# Refining a nanobody against a bacterial GIY-YIG domain-containing protein

The target, a GIY-YIG domain-containing protein from bacteria: MAATCTWTGKSGLEYQYAIAKLPSSFTPGKGNYVYAKPGSPGKWIPVYIGEGELNDRADTSKHQQGVCIEERGATHFHWHARNGASRDDRRTEEQDLLGNYTNAYFPQGCNR

The starting nanobody: EVQLVESGGGLVQAGGSLRLSCVASGISLKSRLLAWYRQPPGNERDWVATIYDDRIKYADSVKGRFTVSRDNAKNTLYLQMNSLEPEDTATYYCWDVLLKIWGQGTLVTVSS

Predicted structure:
């Protein structure tokens, strides 16, 4: 079983994410993701929270915030495959997480 | 123009019940991530309950007493509040996570 962690939305809903150490590659597919770095023991600090094509989004050279993500020291890519979800569903999860993890926004993180 | 309008608040004695409504216009509430929050006098808004498709979650302080539901035909989110206690006194808001919109709130006052 691959390592996982839980991210909690502002809504109180919990979302299970798989953990991949960077660099990582993916097969084509849509999902939600968090670029993260280690915080306190057992905790993660979000650097960027997003949704989209995971194989593109996991590559910082293709990511619109890739320079910021590298500068903020992301070491891991947490991901949640959403192949059957609409873009609205993926954006809902993204906004739910952003509502709870305001440190994902600039200047601590890279969300704008 | 999308709007959420809460209603059903009022004065009720401890142990009583109220049902709050949140009526949406300009958007369908079907399958959306919707939440109830409350703001006690002089305090921050606290999460109360969430509904997203078949997922429902409640804050520990209201479990067993409050029930959230959605009526798609009436485009309305409900919060049924039973066994009310004075600490439930607050302005209650509905929230759409994706659109980041609140209603105007409805005041619930629970007297001893």
């Amino acid at each position: 079983m691959a390592a996982t962690c839980t991210w909690t939305g502002k809504s109180g809903l919990e979302y299970q994410y798989a953990i991949a150490k960077l660099p990582s590659s993916f097969t084509p597919g849509k999902g939600n993701y968090v670029y993260a770095k280690p915080g306190s023991p057992g905790k993660w600090i979000p650097v960027y929270i997003g949704e989209g094509e995971l194989n593109d989004r996991a590559d910082t050279s293709k990511h619109q915030q890739g320079v910021c993500i590298e500068e903020r020291g992301a070491t891991h890519f947490h991901w949640h495959a959403r192949n059957g979800a609409s873009r609205d569903d993926r954006r809902t999860e993204e906004q739910d997480l952003l509502g709870n993890y305001t440190n994902a926004y600039f200047p601590q993180g890279c969300n704008r | 123009e999308v709007q959420l309008v809460e209603s059903g608040g009022g004065l009720v004695q401890a142990g009583g019940s109220l049902r709050l409504s949140c009526v949406a216009s300009g958007i369908s509430l079907k399958s959306r991530l919707l939440a109830w929050y409350r703001q006690p006098p002089g305090n921050e808004r606290d999460w109360v309950a969430t509904i997203y498709d078949d997922r429902i979650k409640y804050a520990d302080s209201v479990k067993g007493r409050f029930t959230v539901s959605r009526d798609n035909a009436k485009n309305t989110l409900y919060l049924q509040m039973n066994s009310l206690e004075p600490e439930d006194t607050a302005t209650y808001y509905c929230w759409d996570v994706l659109l980041k919109i609140w209603g105007q709130g409805t005041l619930v006052t629970v007297s001893s």

Residues are numbered sequentially along each chain, not by an antibody scheme. The site has two parts. One runs from target loop residues K10 and S11 into a strand, G12 to Y15, that offers backbone hydrogen bonds and a hydrophobic side chain, L13. The other is a largely polar helical surface spanning target D88 to D96.

At the start, the nanobody's framework and CDR2 meet the loop and strand, CDR3 meets the helical surface, and CDR1 reaches both. Nothing here is measured in a lab: every structure and every outcome is a computed prediction.

## Round 1: L33I

With L33I in CDR1, the nanobody is predicted to bind far worse. Binder L33 bridges the site, touching target S11, L13, T92 and D96, whereas the variant cannot be placed reliably. Isoleucine is just as large but branches closer to the backbone, a shape that may fit poorly here. The starting sequence remains the working design.

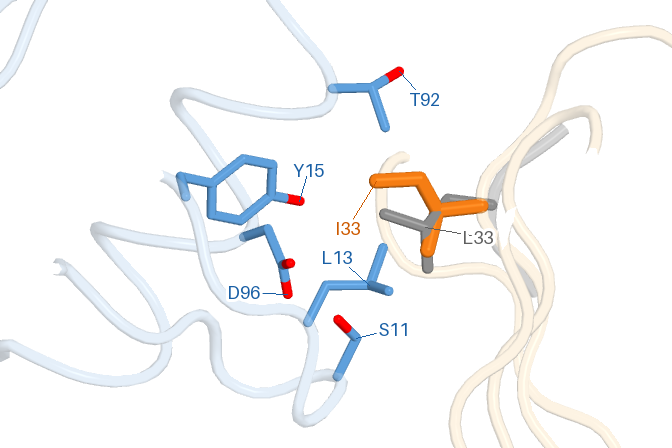
L33I beside target S11, L13, T92 and D96, with the old side chain gray, the new one orange and target residues blue. In every panel, a dashed line is a polar contact in that particular model; a bond that most other predictions lack is treated as absent in the text.

## Round 2: K57H

K57H in CDR2 makes the modelled interaction much weaker and is dropped. Binder K57 forms a salt bridge with target E14, hydrogen-bonds to the backbone of G12 and lies against G12 and L13. No dependable pose emerges with histidine, which is shorter and mostly uncharged, so probably cannot maintain that network.

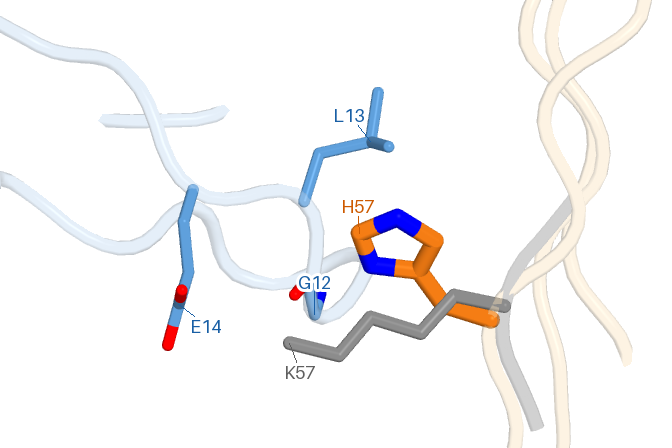
K57H with target G12, L13 and E14.

## Round 3: L33F/T50R/L98A

Together, L33F/T50R/L98A are predicted to weaken binding greatly, and none is kept. In the working design, L33 spans the site, T50 in CDR2 contacts target S11 and L13, and L98 in CDR3 rests on target D88 and R91. The first two replacements add bulk and the third removes it. Either crowding or lost packing could explain why no convincing complex forms.

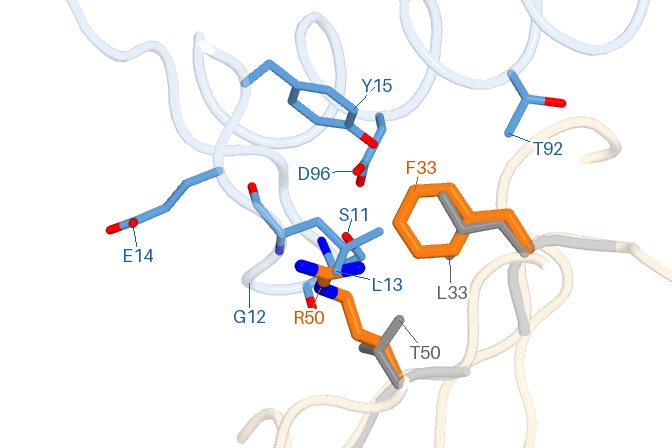
L33F/T50R laid onto the earlier pose, near target S11, L13, T92 and D96.

## Round 4: Y52W

The modelled interaction gets stronger with Y52W in CDR2, which enters the working design. Tyrosine touches target L13 and T92 and hydrogen-bonds to D89. Tryptophan gives up that bond but packs against target L13, Y15, D89 and T92. Its broader ring covers more of both strand and helix, which seems to outweigh the lost hydrogen bond.

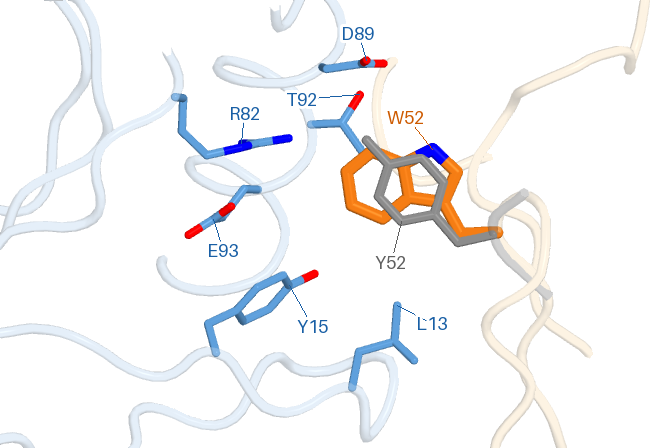
Y52W among target L13, Y15, D89 and T92.

## Round 5: L33G/V97P/K100R

The L33G/V97P/K100R variant is predicted to bind much worse and is set aside. Beforehand, binder L33 touches target L13, T92 and D96. In CDR3, V97 meets target Q95 and D96, and K100 hydrogen-bonds to target Q95. Glycine loosens a backbone and proline restricts it, so the loops may change shape, but there is no trustworthy pose to confirm this.

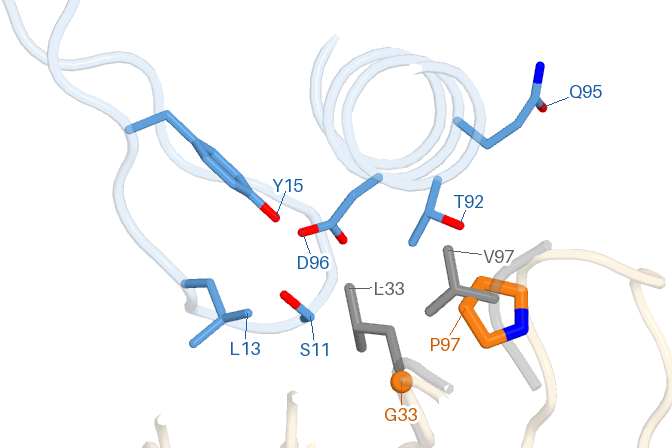
L33G/V97P overlaid on the earlier pose, with target L13, T92, Q95 and D96.

## Round 6: R55E/K57G/L98Y

R55E/K57G/L98Y sharply weakens the modelled interaction, so the working design stands. Its R55, in CDR2, leans on target L13, its K57 pairs with target E14, and its L98 covers target D88 and R91. The variant's placement is uncertain. Losing two positive charges and adding a negative one near target E14 looks unfavorable, though the bulkier tyrosine could also contribute.

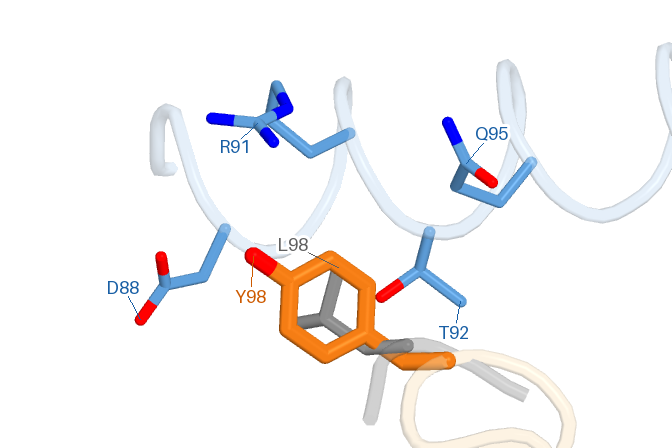
L98Y with target D88, R91, T92 and Q95.

## Round 7: T50A

T50A leaves predicted binding about the same. Alanine still touches target S11 and L13 but loses threonine's hydrogen bond to the S11 backbone. Nearby, binder W52 gains contact with target E93, and binder K57 shifts its packing from target G12 to L13. The hydrogen bond appears dispensable, or these adjustments compensate for it. The working design keeps T50.

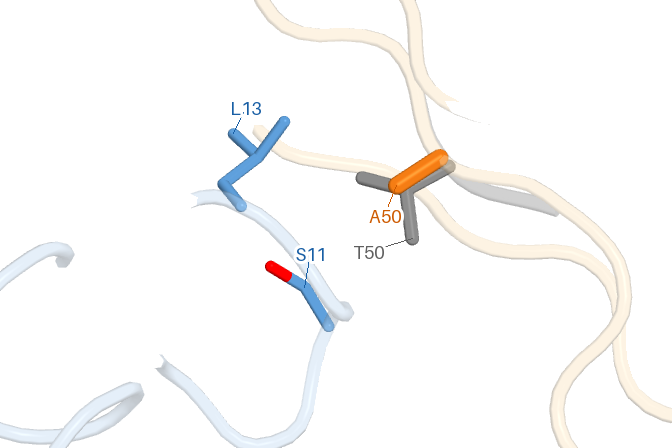
T50A next to target S11 and L13.

## Round 8: L33A/R55T/K100N

With L33A/R55T/K100N, the nanobody is predicted to bind better, and all three replacements are carried forward. Yet each position loses contact. Binder A33 only grazes target T92, where leucine reaches L13, T92 and D96. Binder T55 keeps just a trace of arginine's contact with target L13. Binder N100 lacks lysine's hydrogen bond to target Q95 and finds no lasting partner.

The gains appear elsewhere in CDR3: binder W95 now meets target S11, and binder L98 adds target T92. Shorter side chains may let these neighbours settle against the target, but no single replacement can be credited.

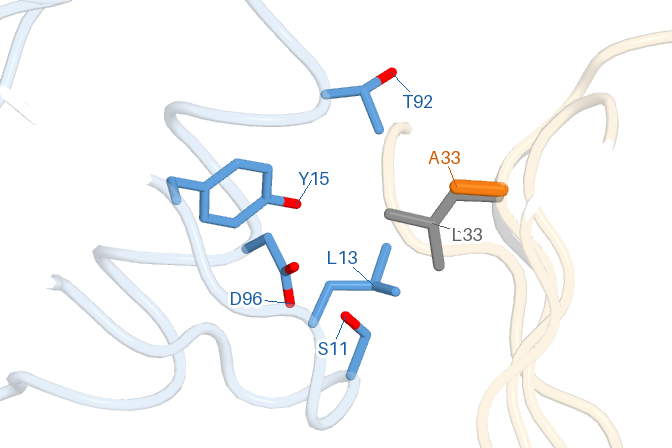
L33A with target S11, L13, Y15, T92 and D96.

## Round 9: L98F

L98F is predicted to weaken binding severely and is not retained. Binder L98 sits against target D88, R91 and T92, presumably using the nonpolar portions of those side chains. The variant has no reliable bound arrangement. Phenylalanine is also hydrophobic, so its larger, flat ring is the likelier problem.

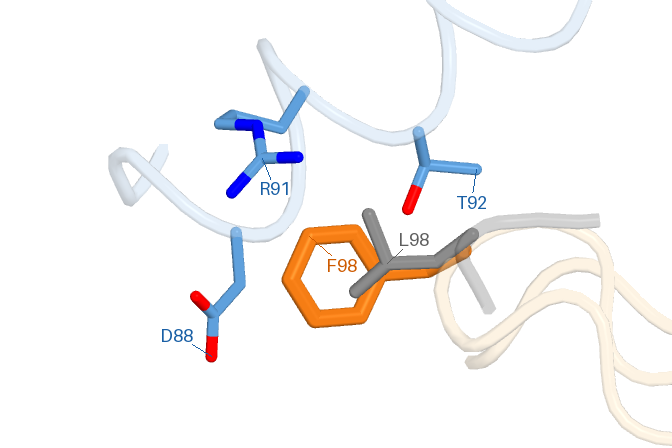
L98F facing target D88, R91 and T92.

## Round 10: T50Y/K57A/L98F

The modelled interaction gets far weaker with T50Y/K57A/L98F, leaving the working design unchanged. Binder T50 and K57 normally hold the target's loop and strand, and binder L98 its helical surface, but the variant adopts a different pose. Its Y50 touches target A18 and W79, its A57 target F26 and W79, and its F98 target T4 and Q16. These new contacts probably reflect loss of the original fit, which L98F alone is enough to disturb.

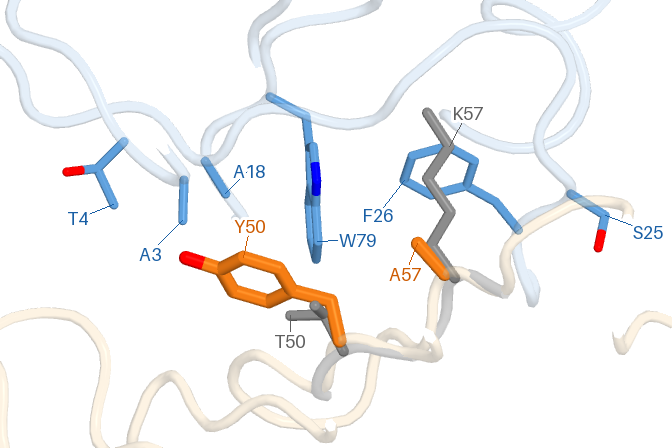
T50Y/K57A with the old binder laid onto the new pose, near target A18, F26 and W79.

## Round 11: W52L/T55R/V97F

Carrying W52L/T55R/V97F, the nanobody is predicted to bind far worse, and the set is discarded. Binder W52 covers target L13, Y15, D89 and T92, binder T55 brushes target L13, and binder V97 meets target T92 and D96. Leucine offers less surface than tryptophan, while phenylalanine and the restored arginine need more room. Their effects cannot be separated, and the pose is unresolved.

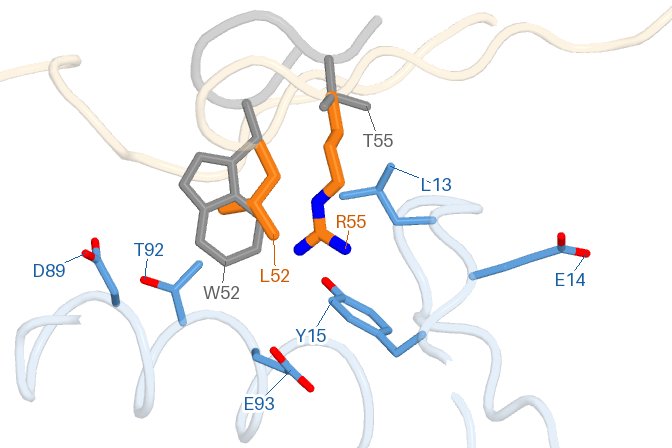
W52L/T55R beside target L13, E14, Y15, D89 and T92.

## Round 12: W95H

W95H causes a large drop in predicted binding, so tryptophan stays. Binder W95 lies against target K10 and S11, while the histidine variant finds no clear placement. The smaller, more polar ring probably cannot supply the same packing against this loop.

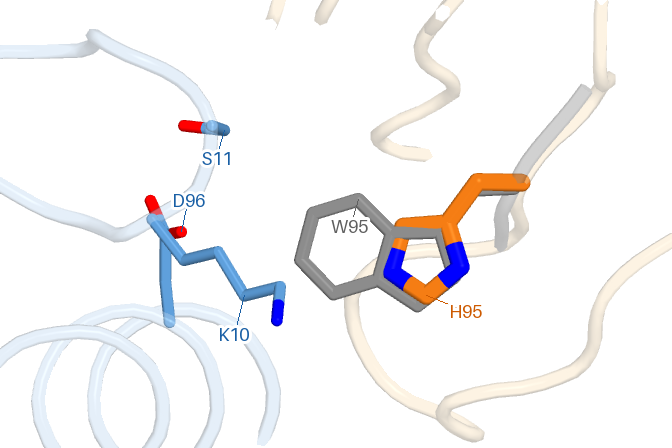
W95H laid onto the earlier pose, with target K10, S11 and D96.

## Round 13: K57N/W95Y/L98I

K57N/W95Y/L98I makes the modelled interaction much weaker and is left behind. Asparagine cannot reproduce binder K57's salt bridge to target E14. Tyrosine offers target K10 and S11 a smaller ring, and isoleucine changes the shape presented to target D88, R91 and T92. Any of these could underlie the lack of a credible pose.

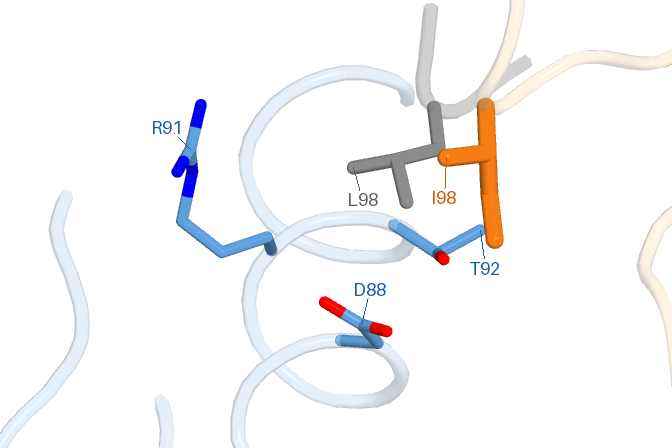
L98I near target D88, R91 and T92.

## Round 14: T50R/W95R/L98F

Predicted binding is far worse with T50R/W95R/L98F, and the working design holds. Long, charged arginines replace binder T50, beside target S11 and L13, and binder W95, beside target K10 and S11. Crowding or repulsion from target K10 is plausible. However, the complex is too uncertain to show either, and L98F is already damaging by itself.

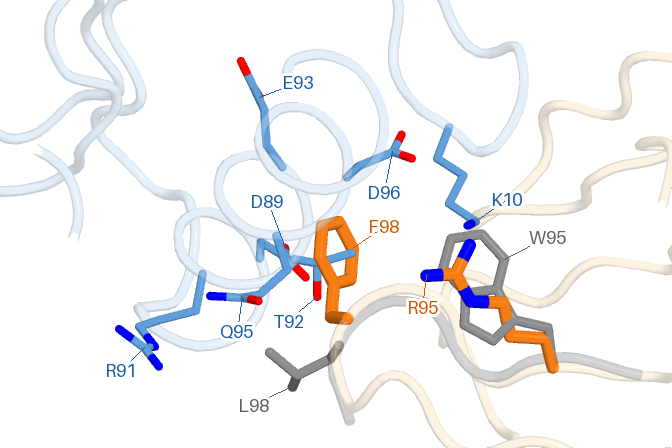
W95R/L98F superimposed on the earlier pose, with target K10, R91, T92 and D96.

## Round 15: T50I/V97G/L98S

T50I/V97G/L98S is predicted to weaken binding greatly and is not adopted. Glycine and serine strip away the hydrophobic side chains that CDR3 sets against target D88, R91, T92 and D96. Isoleucine adds bulk and removes a hydroxyl beside target S11. Lost packing on the helix is a reasonable guess, though no dependable structure is available to check it.

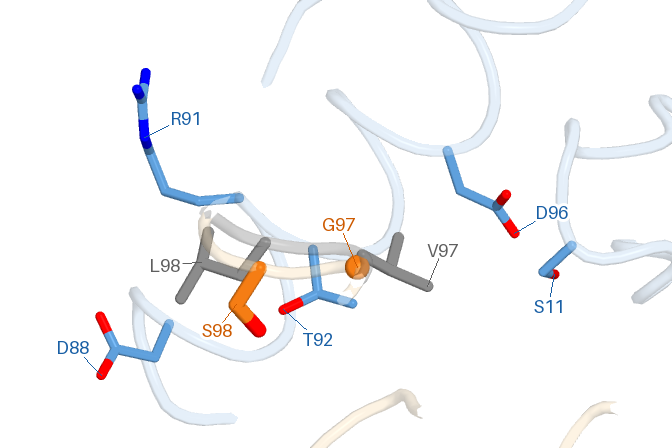
V97G/L98S laid onto the earlier pose, near target D88, R91, T92 and D96.

## Round 16: S31N/W52L/L99Y

With S31N/W52L/L99Y, the modelled interaction gets much weaker, and nothing is carried forward. Binder S31 in CDR1 and L99 in CDR3 make no consistent target contact, whereas binder W52 spans strand and helix. That makes W52L the natural suspect, but it is not tested alone and the variant cannot be positioned with confidence.

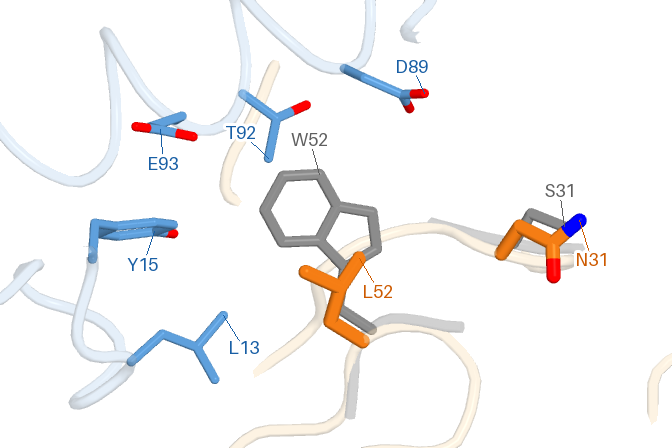
S31N/W52L with target L13, Y15, D89 and T92.

## Round 17: V97N

The V97N variant is predicted to bind far worse, so valine remains. Binder V97 rests on target T92 and D96. Asparagine might seem a good partner for these polar residues, yet it yields no reliable pose, suggesting that compact nonpolar packing matters more here.

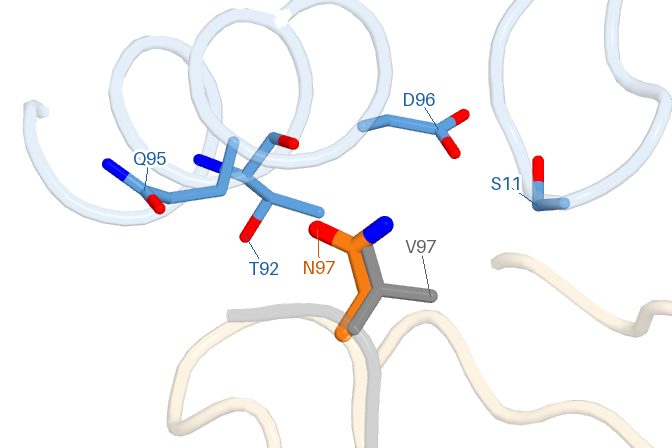
V97N overlaid on the earlier pose, with target S11, T92, Q95 and D96.

## The final design

The best design overall comes from round 8 and carries L33A/Y52W/R55T/K100N: EVQLVESGGGLVQAGGSLRLSCVASGISLKSRALAWYRQPPGNERDWVATIWDDTIKYADSVKGRFTVSRDNAKNTLYLQMNSLEPEDTATYYCWDVLLNIWGQGTLVTVSS

It is predicted to bind far better than the starting nanobody, although confidence in its modelled interface is only moderate.

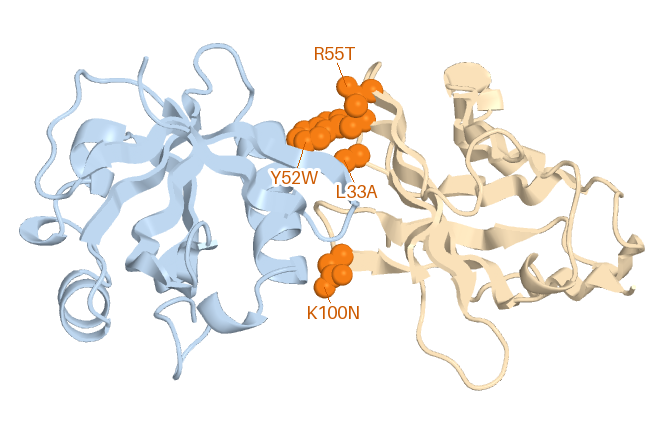
The final complex, with the target pale blue, the binder pale orange and the side chains that differ from the start as orange spheres.

## What this target wants from a binder

The predictions favor a binder that holds both parts of the site. At binder position 52, tryptophan links target L13 and Y15 to D89 and T92, and is preferred over tyrosine.

Along the loop and strand, they favor a long, positive lysine at binder position 57 for target E14, and a broad tryptophan at 95 for target K10 and S11. Binder position 50 accepts a small threonine or alanine, while larger residues appear only in poorly performing combinations. Framework Y37 and W47 hydrogen-bond to the target backbone and framework W102 touches target K10, though none of these is varied.

Against the helical surface, the predictions favor aliphatic side chains, valine at binder position 97 and leucine at 98, despite the polar surroundings. Shorter residues at binder positions 33, 55 and 100 are favored as a set, even though they make less contact themselves.

The clearest replacements to avoid are L33I, K57H, W95H, V97N and L98F, each of which alone is predicted to weaken binding greatly. As L33I and L98F suggest, keeping a side chain hydrophobic is not enough at this site, because its shape must also fit.